# A two-helix minibinder against a W-HTH DNA-binding domain

Our starting design is a 63-residue minibinder that lays two helices against a helix and neighbouring loops of its target, a W-HTH DNA-binding domain protein from unclassified Caudoviricetes. All structures and binding effects here are computed predictions, not measurements.

The target: MTAEDSVISQFIAHEGVELSIVELMSMTCMNRNMVSSSIARIMKGDKLNNLVRTGYGRYTFKPNDDTKIHETAVQRLHRMFNEADSIGLKEIAKELDVHENYVHELISKVRRRHGVKVQRKVIYEVIK

The starting binder: MKEEEIMLKQFIRFVKFIIKLIRYARRTKNPKDKRLVRRIIISDLSRFLYKIIKFLERRKKKQ

Structure prediction before any mutation:
Amino acid sequence: MTAEDSVISQFIAHEGVELSIVELMSMTCMNRNMVSSSIARIMKGDKLNNLVRTGYGRYTFKPNDDTKIHETAVQRLHRMFNEADSIGLKEIAKELDVHENYVHELISKVRRRHGVKVQRKVIYEVIK
Amino acid sequence: MKEEEIMLKQFIRFVKFIIKLIRYARRTKNPKDKRLVRRIIISDLSRFLYKIIKFLERRKKKQ
Repeated sequence: MTAEDSVISQFIAHEGVELSIVELMSMTCMNRNMVSSSIARIMKGDKLNNLVRTGYGRYTFKPNDDTKIHETAVQRLHRMFNEADSIGLKEIAKELDVHENYVHELISKVRRRHGVKVQRKVIYEVIK
Repeated sequence: MKEEEIMLKQFIRFVKFIIKLIRYARRTKNPKDKRLVRRIIISDLSRFLYKIIKFLERRKKKQ
């Protein structure tokens, strides 16, 4: 049984229930990295239809939503870059509902997969 | 705590878990999901059977 199969079986057994990475760690007896990578591979490979990301580190299996189109965080970020000339790191994290630590990786993926040219600017804001 | 009680609790939990997988496999109209779940059920059954066999072998050694 693969790590992916363990995660898939838990989502099927808990249909409609929002599961966090921590809950999946407990259910599968796998560490955080194994659970996170397994979910990423399942979603990238479209291995379980209607597995939906509902928030930061939170996922739900909703098989009764046959027409739902799932937009990945990378696709959402790509759309955000197409719609704006500049955007802050915190705004990206909030809009995508991800921790700021992940935003840099997502930006890297958008640059590689879609050829978007993006430069980081550091702005010092004076607070009184 | 008795090893037999622990194994019985694990068996009941496993059966409840497998029933949920079977229920989805029978209900789903997605042939990809159906094949996937059938493979997982077979794998889980094989692993649990192996666990039972090892439990019984361990009991024989202690006698």

On the binder's first helix, Phe17, Lys20 and Leu21 cover target Ser9, Ile12 and Ala13. Binder Tyr24 lies against target Ile12, Phe61 and Pro63, and binder Arg27 forms a salt bridge with target Glu15.

On the second helix, Leu36 and Ile40 meet target Ile8, while binder Arg39 pairs with target Asp5. At one edge, binder Lys32 reaches target Asp46 and Lys47; at the other, binder Asp44 and Arg47 rest on target Met1.

## Design 1

F17A+I42K+S43L ranks far worse than the start, our first running best. The model finds no reliable placement for it. Losing the ring that covered target Ser9 and Ala13 is a plausible cause, since the other two positions had little or no target contact.

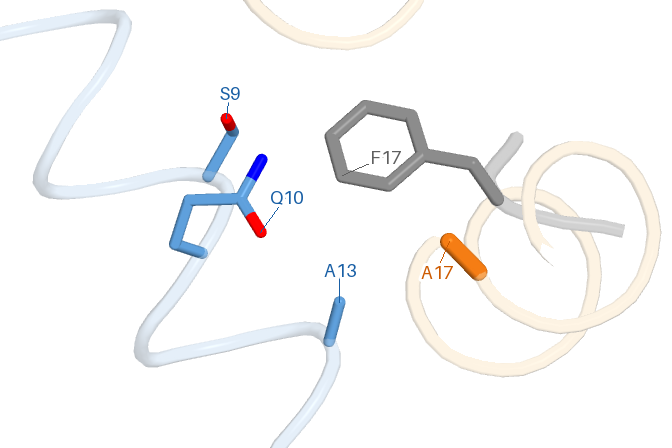
F17A beside target Ser9, Gln10 and Ala13, with the old side chain gray, the new one orange and target residues blue. Each close-up shows one of several predicted models, with close polar atoms joined by dashes; the discussion ignores those that don't recur across predictions.

## Design 2

K20Y+L21M is far less likely to bind, by the model, and has no dependable pose. The original side chains covered target Ser9, Ile12 and Ala13. A bulky ring and a longer, flexible methionine may fit that helical surface poorly.

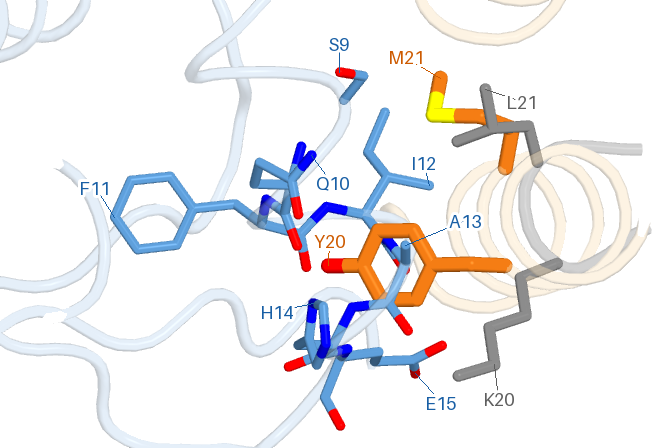
K20Y+L21M laid onto the earlier pose, along target Ser9 through Glu15.

## Design 3

With K20G+D44E+Y50K+K60A, the modelled interaction gets much weaker. Binder Glu44 still meets target Met1, but Gly20 gives up target Ala13, the pose shifts, and binder Lys32 leaves target Lys47. Glycine removes a side chain and tends to loosen helices, making it our likeliest suspect.

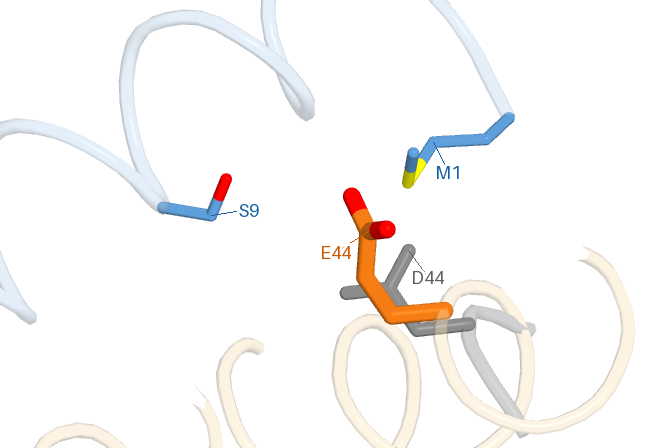
D44E near target Met1 and Ser9.

## Design 4

Y24Q+D33E+D44K scores below the running best. Binder Gln24 keeps target Ile12 and Phe61 but loses Pro63, while binder Glu33 settles against target Lys47 and Leu48, and binder Lys44 stays on target Met1. Hydrogen bonds to the target backbone rearrange too. Perhaps the new contacts cannot replace a broad aromatic face.

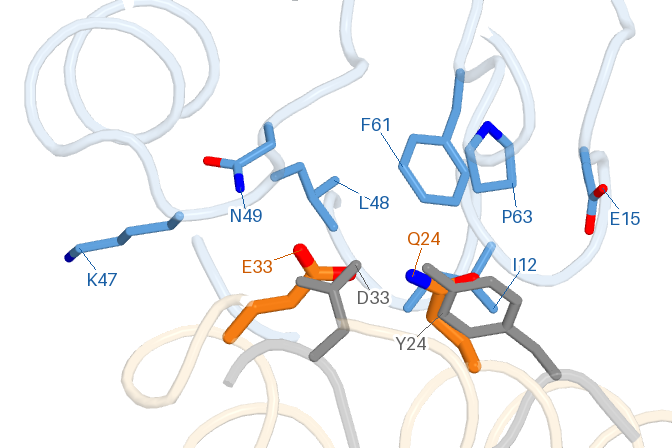
Y24Q+D33E among target Ile12, Lys47, Leu48, Phe61 and Pro63.

## Design 5

L21G+V37A ranks worse. Binder Gly21 loses target Ser9 and only grazes Ile12, and binder Ala37 loses valine's faint contact with that same isoleucine. New hydrogen bonds appear elsewhere, but apparently do not compensate for stripping nonpolar cover from target Ile12.

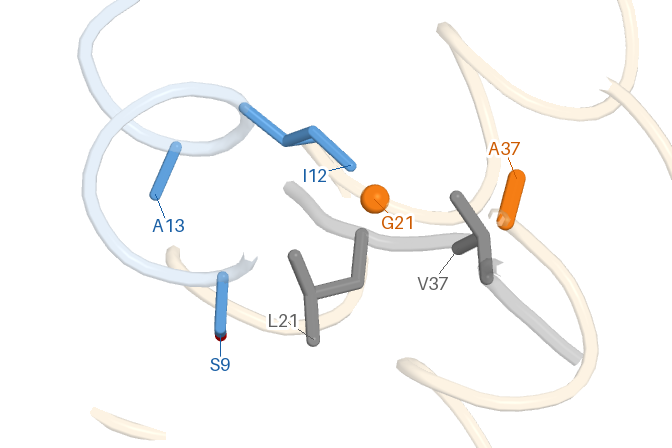
L21G+V37A facing target Ser9, Ile12 and Ala13.

## Design 6

K20R+L21V+R27H+S43R scores far below the running best, with no convincing placement. Valine has less reach toward target Ile12 than leucine, and histidine, short and mostly neutral, is a poor substitute in the salt bridge to target Glu15. Either could contribute.

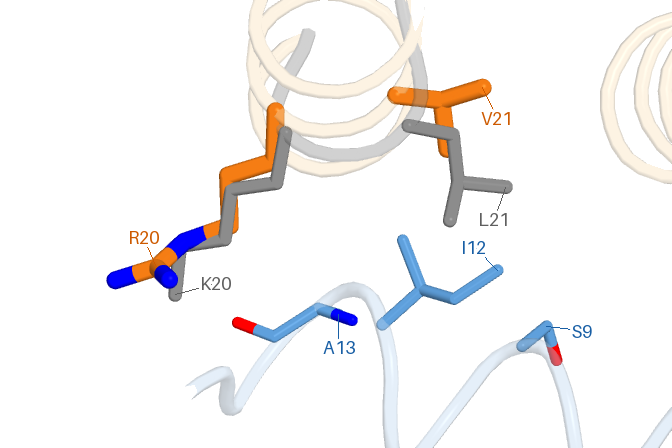
K20R+L21V laid onto the earlier pose, beside target Ser9, Ile12 and Ala13.

## Design 7

F17Y+L21K+I40V makes the modelled interaction much weaker, and the pose becomes uncertain. Lysine would bring a charge where leucine covered nonpolar target Ile12, which is probably costly. The added hydroxyl at binder position 17 and the shorter side chain facing target Ile8 may also matter.

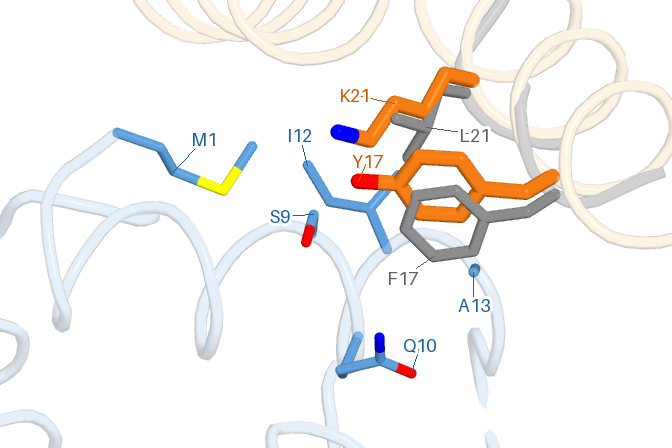
F17Y+L21K laid onto the earlier pose, near target Ser9, Gln10, Ile12 and Ala13.

## Design 8

By the model, L21Q+N30T+R47Y is far less likely to bind, and it cannot be placed reliably. Polar glutamine would be a poor partner for target Ile12. We begin to suspect that binder position 21 needs leucine, although it has never changed alone.

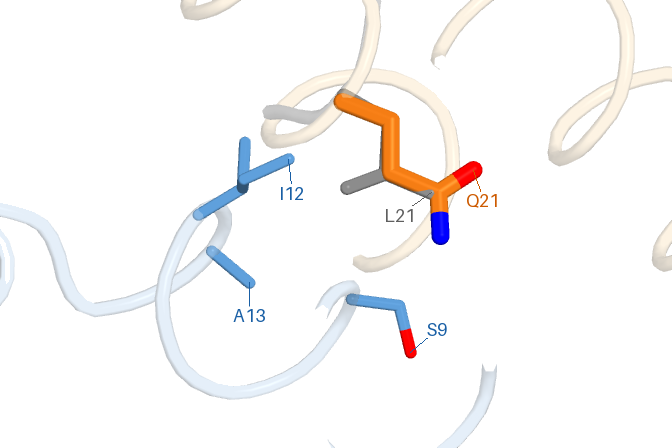
L21Q laid onto the earlier pose, opposite target Ser9, Ile12 and Ala13.

## Design 9

Y24W+N30I+R39H ranks far worse, leaving no trustworthy pose to inspect. Tryptophan may be too large for tyrosine's place by target Ile12 and Phe61, and histidine would probably give up the salt bridge to target Asp5.

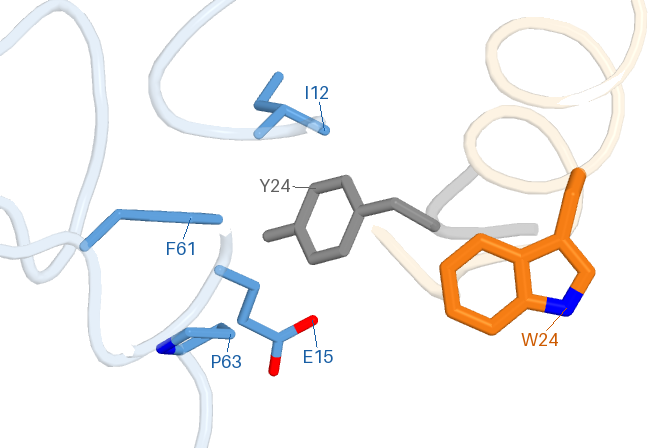
Y24W laid onto the earlier pose, among target Ile12, Glu15, Phe61 and Pro63.

## Design 10

I6K+V15I+D33M+R47A scores far below the running best. Binder Met33 gains target Leu48, but binder Ala47 lets go of target Met1, and binder Lys32 loses target Asp46 and Lys47. Binder positions 6 and 15 make no lasting target contact, so any effect from them is presumably indirect. The contacts alone do not explain so large a drop.

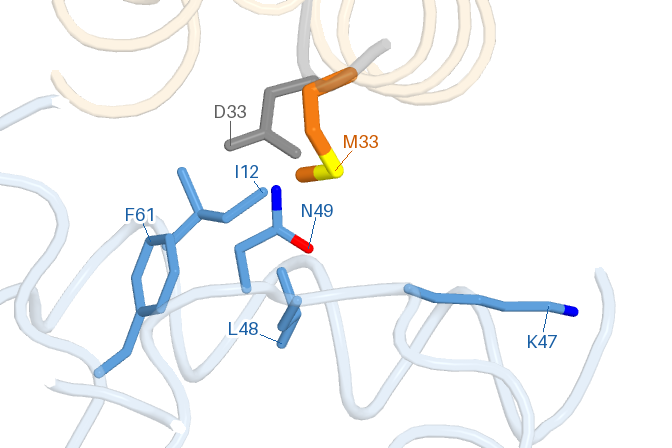
D33M near target Ile12, Lys47, Leu48 and Asn49.

## Design 11

With K20G+S43L+D44E, the modelled interaction gets much weaker, and no clear pose emerges. Two mutations sit near target Met1, while glycine again removes the side chain that covered target Ala13. That loss, or a floppier first helix, could be responsible.

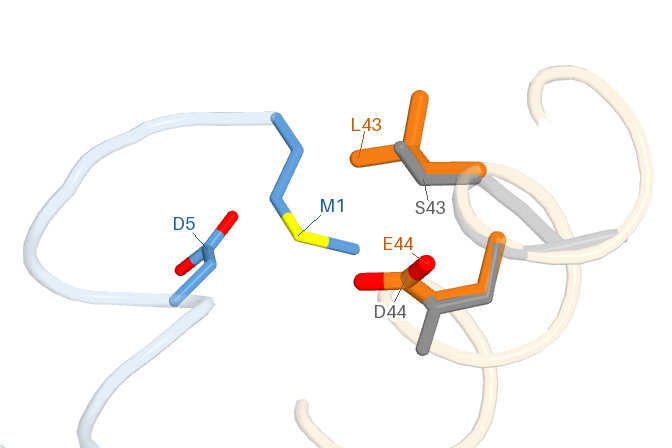
S43L+D44E laid onto the earlier pose, near target Met1 and Asp5.

## Design 12

K9Q+R23S+D44E+S46K ranks better and becomes the running best, so all four mutations carry forward. Binder Glu44 rests on target Met1 as aspartate did, and the other three have no persistent target contact. These contacts offer no explanation, though glutamate generally suits a helix better than aspartate.

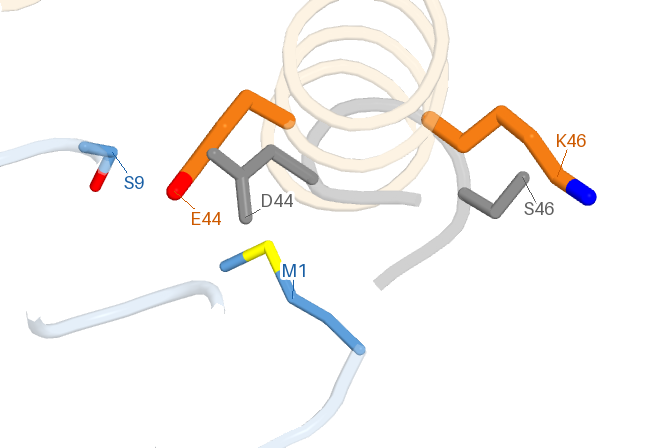
D44E+S46K with target Met1 and Ser9.

## Design 13

Y24S+E44T scores far below the new running best and has no reliable pose. Serine cannot span target Ile12 and Phe61 as the tyrosine ring did, a likely cost. Threonine, facing target Met1, is also shorter than glutamate and less comfortable in a helix.

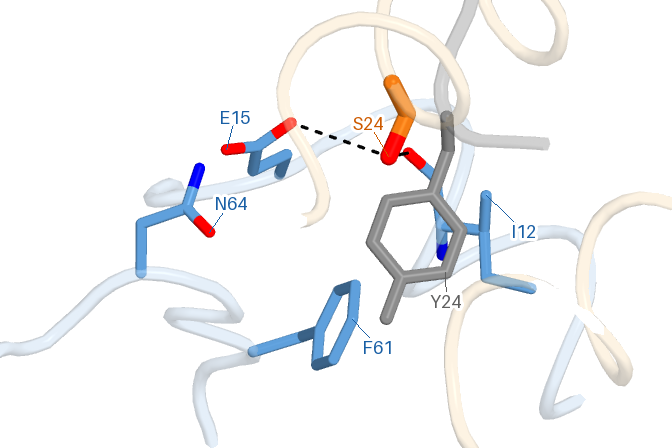
Y24S beside target Ile12, Glu15 and Phe61.

## Design 14

I40L+S43L+R59M is more likely to bind, by the model, and all three mutations are kept. Binder Leu40 retains target Asp5 and Ile8, binder Leu43 offers target Met1 a larger nonpolar partner, and binder Met59 stays off the interface.

Now look at the neighbours. Binder Leu21 gains target Ala13, binder Val37 closes on target Ile12, and binder Glu44 hydrogen-bonds to target Ser9. The helices may be seating more snugly, though we cannot credit any single mutation.

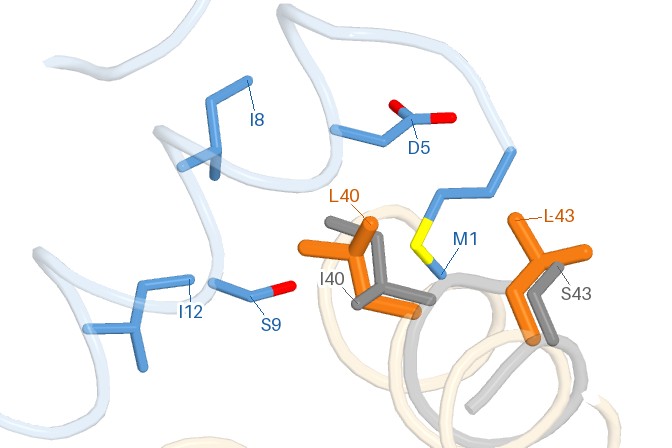
I40L+S43L facing target Met1, Asp5 and Ile8.

## Design 15

K20F+L21I+R27S ranks far worse, and its placement is unresolved. Serine cannot form the salt bridge to target Glu15. Phenylalanine adds bulk over target Ala13, and isoleucine branches closer to the backbone than leucine, so both may fit badly despite being nonpolar.

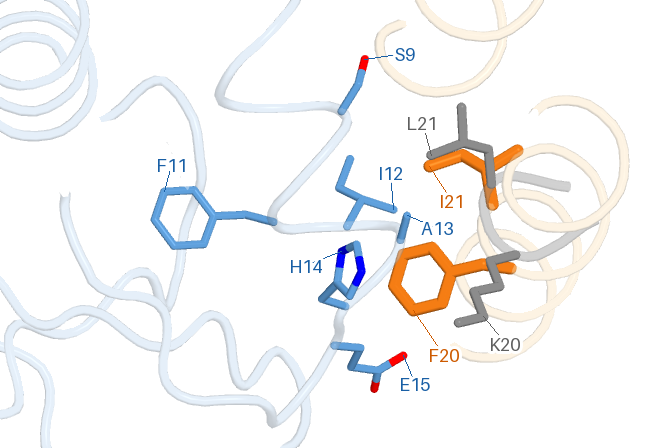
K20F+L21I laid onto the earlier pose, near target Ser9, Ile12, Ala13 and Glu15.

## Design 16

F17Y+R27Y+R39M leaves the modelled interaction much weaker, without a credible pose. The arginines that paired with target Glu15 and Asp5 are both gone. Lost charge pairing is a reasonable explanation, but we cannot separate it from the new hydroxyl at binder position 17.

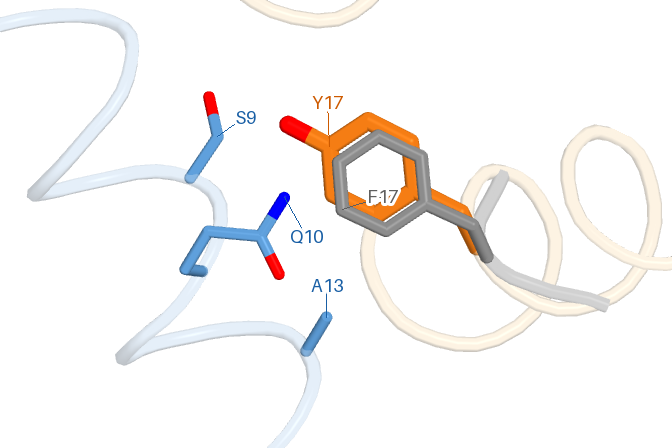
F17Y laid onto the earlier pose, beside target Ser9, Gln10 and Ala13.

## Design 17

D33M+R47A scores above the running best and replaces it. Where aspartate only brushed the target, binder Met33 lies against target Ile12 and Leu48, a plausible nonpolar gain. Binder Ala47 gives up a hydrogen bond to target Ser6 and most contact with Met1. Binder Tyr24 trades target Pro63 for Glu15 and a hydrogen bond to Lys62, while binder Lys32 loses its bond to target Asp46.

Notice that both mutations appeared in design 10. Their companions there, or the changes adopted since, presumably account for the opposite outcome.

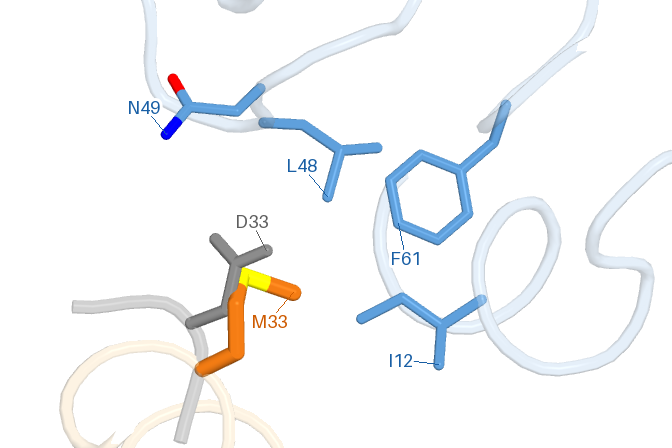
D33M among target Ile12, Leu48, Asn49 and Phe61.

## Design 18

R13N+K20G ranks worse and is not kept. Binder position 13 has no stable target contact either way, while binder Gly20 scarcely reaches target Ala13. This is our clearest suggestion that the lysine matters, through packing or helix stability.

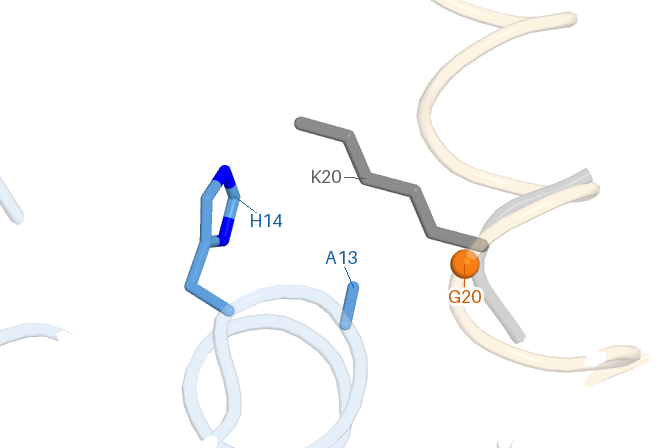
K20G beside target Ala13 and His14.

## What this target wants

Design 17 is the overall best. It carries K9Q+R23S+D33M+I40L+S43L+D44E+S46K+R47A+R59M, ranks far better than the start, and has a confidently predicted interface.

Its sequence: MKEEEIMLQQFIRFVKFIIKLISYARRTKNPKMKRLVRRLIILELKAFLYKIIKFLERMKKKQ

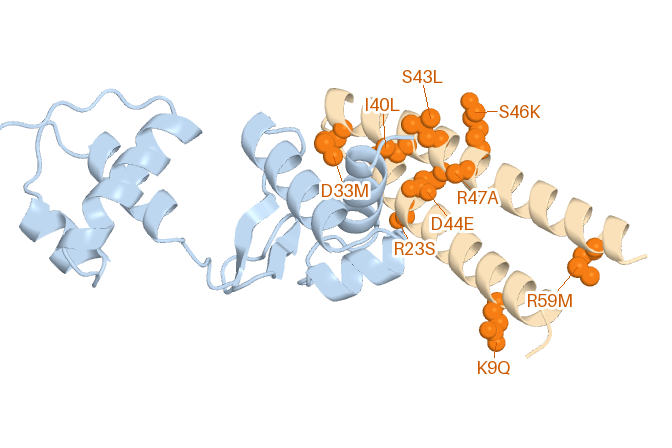
The final complex, target pale blue and binder pale orange, with side chains that differ from the start as orange spheres.

The predictions favor well-fitted nonpolar cover around target Ile12, supplied by binder Leu21, Tyr24, Met33 and Val37, with binder Phe17 and Lys20 lying over target Ala13. They favor binder Arg27 and Arg39 opposite the acidic target Glu15 and Asp5. Toward the target's N-terminus, they favor leucines at binder positions 40 and 43, against target Ile8 and Met1, and a glutamate at binder position 44 that reaches target Ser9.

They disfavor glycine in the contact helix, lost salt bridges, and changes of size, shape or polarity at binder positions 17, 21 and 24. Because every design changes several residues at once, each of these preferences remains an inference.